Designing a minibinder against a SnoaL-like protein

The target, a SnoaL-like domain-containing protein from Gammaproteobacteria: MNSPSQTQDETRIRQLTETFEKATVRKDLDTIMAQYAADVRAFDAVGPLQFKGADAYRQHWQNCFDFCQGEGYFEISELEVNVSGDLAYSHFLSHCGGTDEKGDMQSGWMRGSRCWRRQDGDWKVVHEHFSMPFDMASGQVNFGIEPEPRAGIAS

The starting design, a 68-residue minibinder: GLLSPFFYIIILIIFQRAVAEIESGEITLEDARERFERFVKRNMKSPDKETREEVVEEQMEQLRRVLR

In silico complex, binder last:
Amino acid sequence: MNSPSQTQDETRIRQLTETFEKATVRKDLDTIMAQYAADVRAFDAVGPLQFKGADAYRQHWQNCFDFCQGEGYFEISELEVNVSGDLAYSHFLSHCGGTDEKGDMQSGWMRGSRCWRRQDGDWKVVHEHFSMPFDMASGQVNFGIEPEPRAGIAS
Amino acid sequence: GLLSPFFYIIILIIFQRAVAEIESGEITLEDARERFERFVKRNMKSPDKETREEVVEEQMEQLRRVLR
């Protein structure tokens, strides 16, 4: 069970995650980058193997938004947050999408994890990992995979 | 990377469809190129022609590699 201070910390990390979700949809680079520590290490689902440092990761985000004019879709769900002192981790599913070459909406599910460190009175992301499952037989990402329906709550 | 997370997801979907359809004989490599060209034109912010062609050619090179 969380102490009152862990409950406050968890609440703050959930707020920051909602801020990140909304900033991603509106392509608000400054708001996104404010969450990362200067020494963040990031593993994106596509592209280079890793990004070392906030400057490199900012360039990646900026490139992503500079080349995209279509409406995007990005929703976080099944967010879980765990806090221990000045460190925390969270993991979630994200539903990402946009329009294809015919103008039809396409989407897929990814999973994400974030590692947080308390820094200067707030929480900063020191590590972030996005990935998509792939089918081992074909080597392809399976965009048909969806989250399982939430089980009913039983007492 | 030069492309947004939204752009990556969608271009990967287009790519995987193209692989399946070429392998089944439903479309040709030229049909796949046209799809990438339409996607890039619709979704990239006012890029010059050379930049659009580079993105499309990267996808075609990967497609040829996957198809042997």

The site combines a target helix carrying Trp61, Cys64 and Phe67, a strand running from Cys96 to Asp100, and loops bearing Gln69, Glu101, Val141 and Phe143. The binder meets it mainly through its N-terminal loop and the first two of its three helices. All structures here are models, so every effect on binding is a prediction rather than a measurement.

1. The mutant L2V, F6L, R42Q scores below the starting design. In the original, loop residue Leu2 touches target Phe67, Phe6 in helix 1 lies among target Cys68, Tyr73 and Phe74, and Arg42 in helix 2 hydrogen-bonds to target Gln69 and Glu101. The mutant cannot be placed reliably, so contacts cannot tell us which change matters.

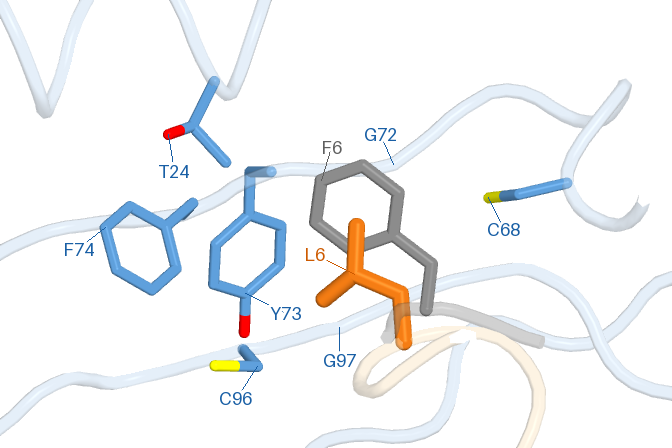
F6L near target Cys68, Tyr73 and Phe74, with the old side chain gray, the new one orange and target residues blue. The close-ups each come from a single predicted structure, whose polar contacts are dashed; some don't hold up in repeat predictions, and the text doesn't count them.

2. With I10V, the modelled interface improves, and this becomes the working design. Both side chains at this helix 1 position rest on target Gly97, Gly98, Asp100 and Gln106. Valine is one carbon smaller and may let the helix settle against this glycine-rich strand: binder Phe7 now reaches target Cys68, and binder Ile13 reaches target Gln106.

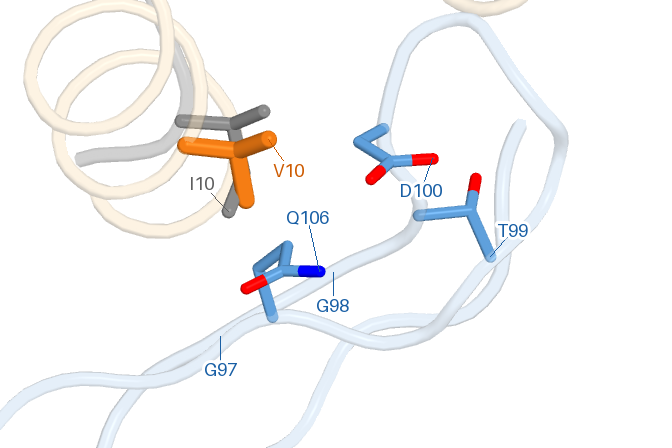
I10V beside target Gly97, Gly98, Asp100 and Gln106.

3. Combining L2Q, F6T and F39H leaves the score about level, and the working design stays. Binder position 2 has no persistent partner before or after. Thr6 gives up the ring's contacts, including target Tyr73 and Phe74, while His39 in helix 2 keeps target Glu101 but loses Asp100. Either the Phe6 contacts are worth less than they appear, or other shifts compensate.

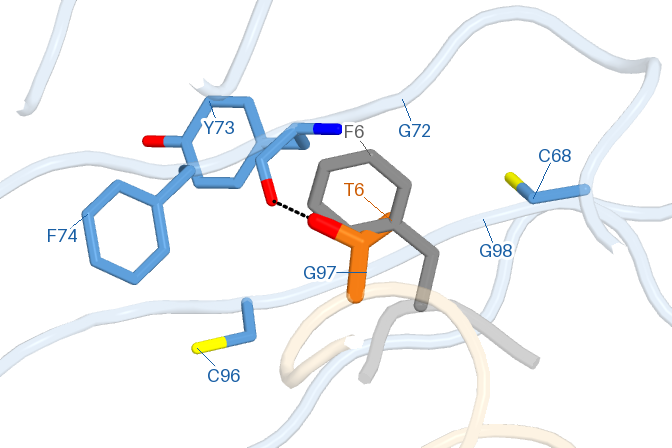
F6T near target Tyr73, Phe74 and Cys96.

4. The mutant L2T, I14A, Q16I scores far below the working design and has no dependable pose. Binder Leu2 has little contact to lose. In helix 1, however, Ile14 lies against target Asp100 and Glu101, and Gln16 hydrogen-bonds to the backbone of target Val141. Alanine offers less surface and isoleucine cannot make that side-chain bond; either loss could contribute.

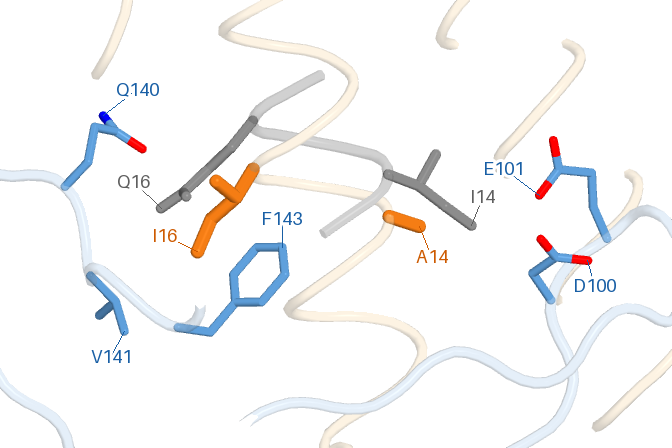
Q16I and I14A with target Asp100, Glu101, Gln140, Val141 and Phe143.

5. S4L alone makes no appreciable difference and is not kept. This N-terminal loop residue trades target Cys64 for Phe67, a natural partner for leucine. Meanwhile, backbone hydrogen bonds from binder Arg42 and Lys45 to target Gln69 and Phe67 disappear, perhaps offsetting any gain.

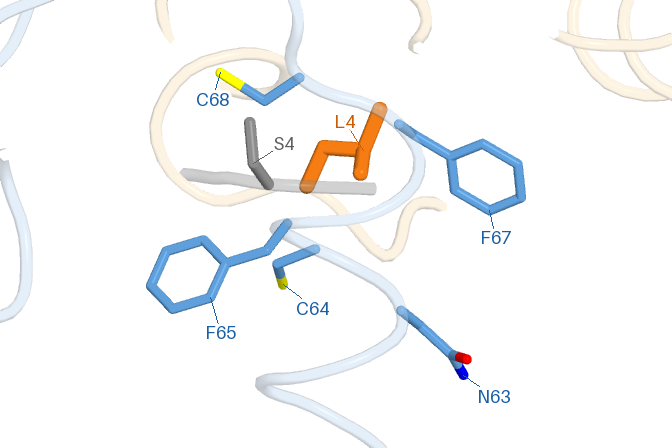
S4L near target Cys64 and Phe67.

6. Together, L2G, S4L and R42I score above the working design, and all three carry forward. Gly2 grazes target His60, and Leu4 moves from target Cys64 to Phe65. Ile42 replaces arginine's hydrogen bonds with packing on target Thr99 and Glu101, whose side chains offer some nonpolar surface. Its neighbour Asn43 gains bonds to the backbone of target Cys68 and Gly70. Since S4L alone is neutral, the gain probably needs at least one of the other changes.

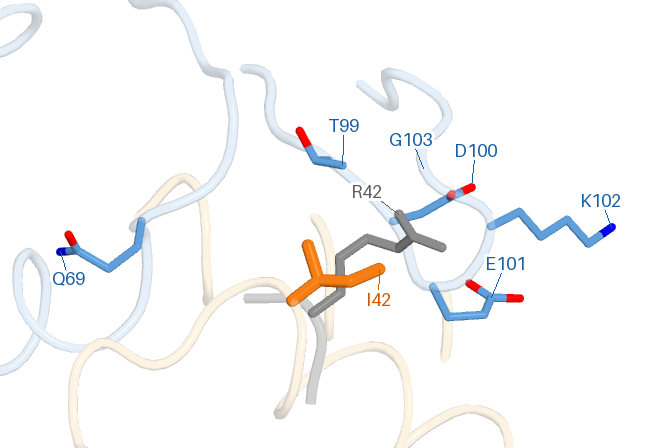
R42I beside target Gln69, Thr99 and Glu101.

7. The modelled interface deteriorates with F6K, R35M and K45R. Lys6 leaves the patch around target Tyr73 and Phe74 for Trp61, bringing a charge into aromatic surroundings. In helix 2, Met35 only brushes target Glu101, whose negative charge should suit the former arginine better. Loop residue Arg45 keeps target Gln69 but loses a backbone bond to Asp66. The three effects cannot be separated.

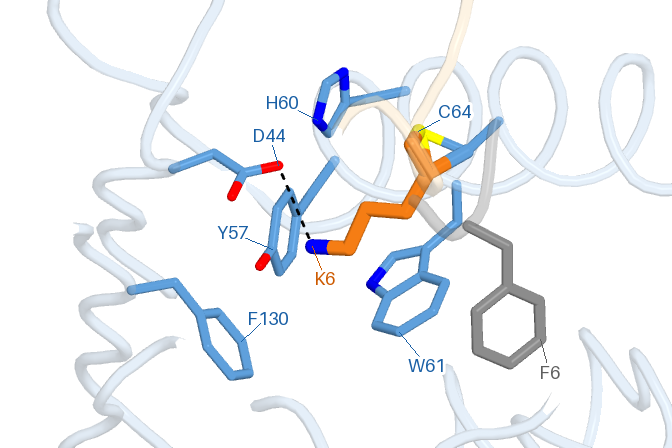
F6K near target Tyr57, His60 and Trp61, with the old binder laid onto the new pose.

8. R17K scores about the same as the working design and is set aside. Arg17 in helix 1 forms a salt bridge with target Asp100 and a hydrogen bond with Gln106, whereas lysine holds neither. These bonds seem to add little, perhaps because water competes for the same polar groups.

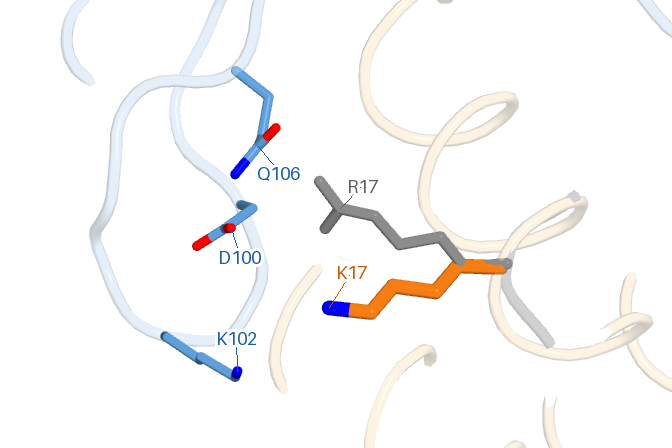
R17K near target Asp100 and Gln106.

9. The modelled interface improves with L3G, F7G and I13M, giving a new working design. Loop position 3 exchanges packing on target Trp61 for a backbone hydrogen bond to target Asp44, and binder Gly1 now bonds to target Asp44 and His60. In helix 1, Gly7 retains only faint contact with target Phe67 and Cys68, while Met13 adds target Ser107 to Gln106 and Phe143. Removing bulk may let the N-terminal backbone approach more closely, though no single change can take the credit.

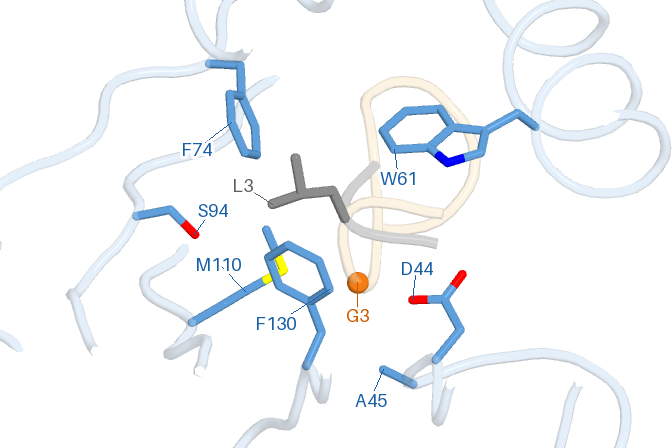
L3G near target Asp44, Trp61 and Phe130.

10. For L12F, the score is essentially unchanged, so leucine stays. Both side chains at this helix 1 position lie on target Val141 and Phe143. This hydrophobic patch appears to accept either, and the larger ring finds no new partner.

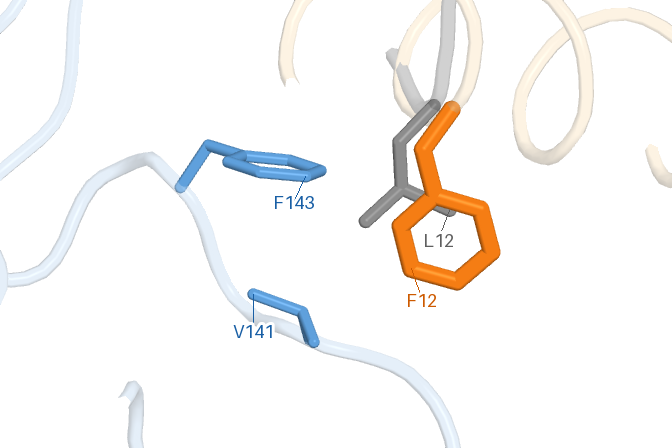
L12F against target Val141 and Phe143.

11. The pair L4M, F6Q also scores level with the working design and is not adopted. Binder Met4 touches target Val46 and Met132, just as leucine does. Gln6 leaves target Thr24, Lys27, Phe65 and Phe74 and lies along the target strand from Cys96 to Gly98. Again, the aromatic ring looks replaceable.

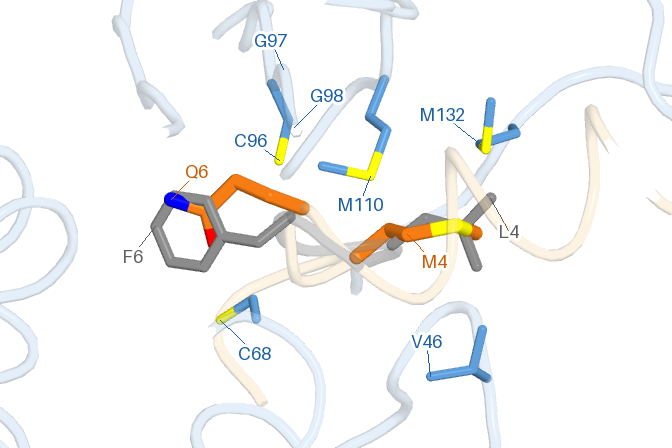
F6Q and L4M with target Val46, Cys96, Gly98 and Met132.

12. The mutant F6Q, I42R scores below the working design. Gln6 sits much as in mutant 11, while Arg42 abandons target Thr99 and Glu101 for Gly103. That comparison suggests a cost to losing Ile42, although mutant 11 also carries L4M, so the test is imperfect.

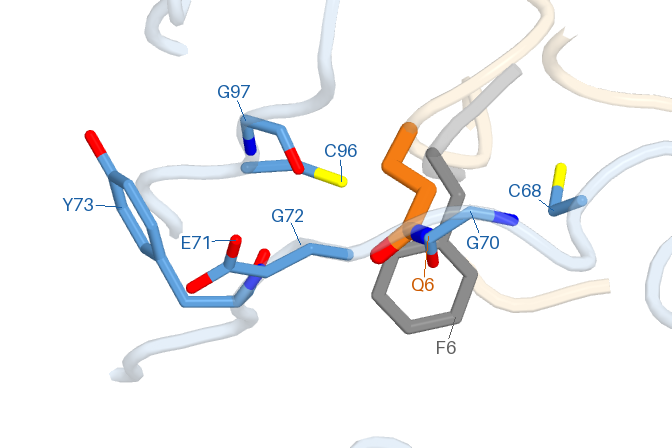
F6Q near target Cys68, Gly72 and Cys96.

13. M44L has no clear effect on the score, and methionine is retained. In the loop after helix 2, either residue leans on target Phe67. The ring seems content with either medium-sized hydrophobic partner.

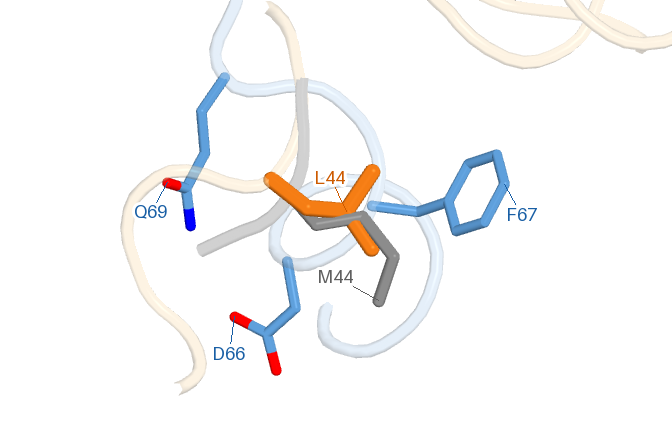
M44L beside target Asp66, Phe67 and Gln69.

14. With F6G and P47L, the mutant scores above the working design and replaces it. Gly6 sheds the ring's broad contacts and only skims target Cys68 and Cys96 to Gly98, yet binder Pro5 gains target Cys68 and binder Ile9 gains target Cys96. Loop residue Leu47 reaches target Asp66, where proline had no lasting contact, and binder Lys45 gains a backbone bond to target Gln69. A closer fit of helix 1 and a more adaptable loop are both plausible explanations.

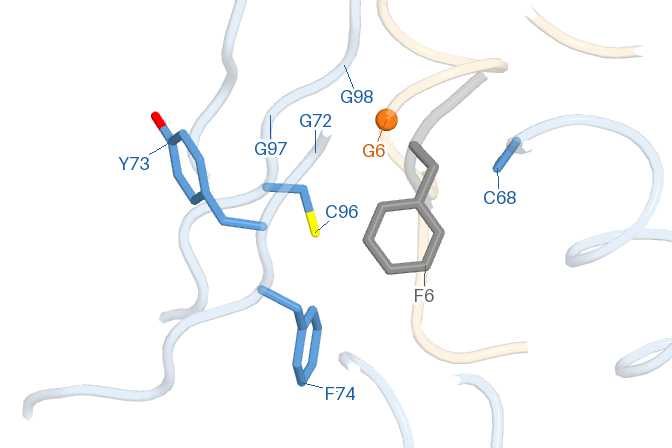
F6G near target Cys68, Phe74 and Cys96 to Gly98.

15. Under G2F, R38H and I42T, the modelled interface deteriorates sharply. Binder Gly2 fits lightly among target Asp44, Tyr57, Trp61 and Phe130. Phe2 engages Asp44 and Trp61, but binder Gly1 loses both its hydrogen bonds, which suggests crowding. In helix 2, His38 hardly reaches target Glu101, which arginine contacts, and Thr42 loses isoleucine's hold on target Thr99 and Glu101. Any of these may contribute.

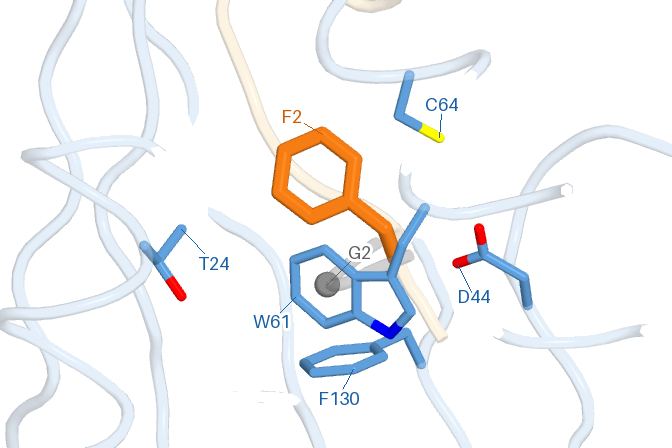
G2F among target Asp44, Trp61 and Phe130.

16. I9M scores on a par with the working design, which is kept. In helix 1, methionine preserves isoleucine's contacts with target Cys96, Ser107 and Phe143 and adds Gly97 and Gly108. The extra reach brings no predicted benefit, possibly because a flexible side chain costs more to hold still.

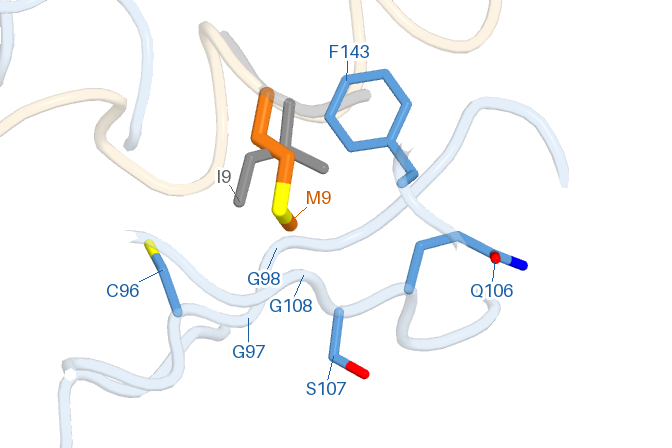
I9M with target Cys96, Ser107, Gly108 and Phe143.

The best design overall is mutant 14, which carries L2G, L3G, S4L, F6G, F7G, I10V, I13M, R42I and P47L. It scores far above the start, and its interface is predicted with confidence.

Its sequence: GGGLPGGYIVILMIFQRAVAEIESGEITLEDARERFERFVKINMKSLDKETREEVVEEQMEQLRRVLR

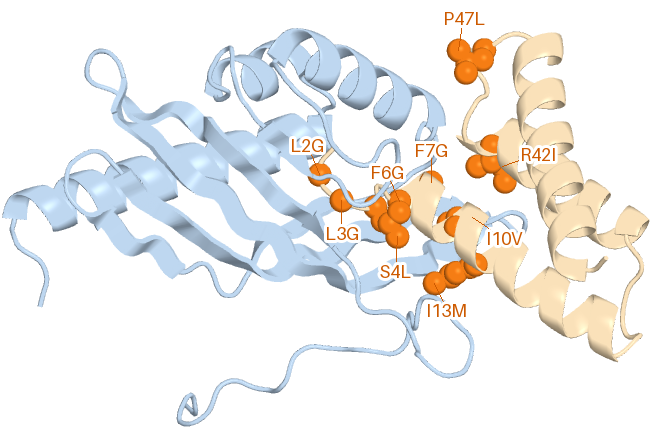
The final complex, with the target pale blue, the binder pale orange and side chains that differ from the start as orange spheres.

For this target, the predictions favor a slim N-terminus followed by moderate hydrophobic side chains. Glycines at binder positions 1 to 3 accompany backbone bonds to target Asp44 and His60, and glycines at 6 and 7 appear to leave room for neighbouring residues, though each new glycine arrives alongside other changes. Binder Leu4 meets target Val46, Met110 and Met132, while Ile9, Leu12 and Met13 gather around target Phe143. Valine is preferred to isoleucine at binder position 10, the only gain traced to one change.

Farther along, the models favor keeping binder Gln16 for its bond to target Val141, and Ile14, Arg35, Arg38 and Ile42 around target Glu101. Hydrophobic binder residues, including Ile11, Phe39, Met44 and Val55, surround target Phe67, and binder residues 43, 45 and 46 hydrogen-bond to target Gln69.

The changes to be wary of, all tested only in combinations, are a bulky ring at binder position 2, lysine at 6, a polar or charged residue at 42, and removal of Ile14, Gln16 or the arginines at 35 and 38. Larger or longer side chains at 9 and 12 bring no predicted gain, and the salt bridge at 17 appears dispensable.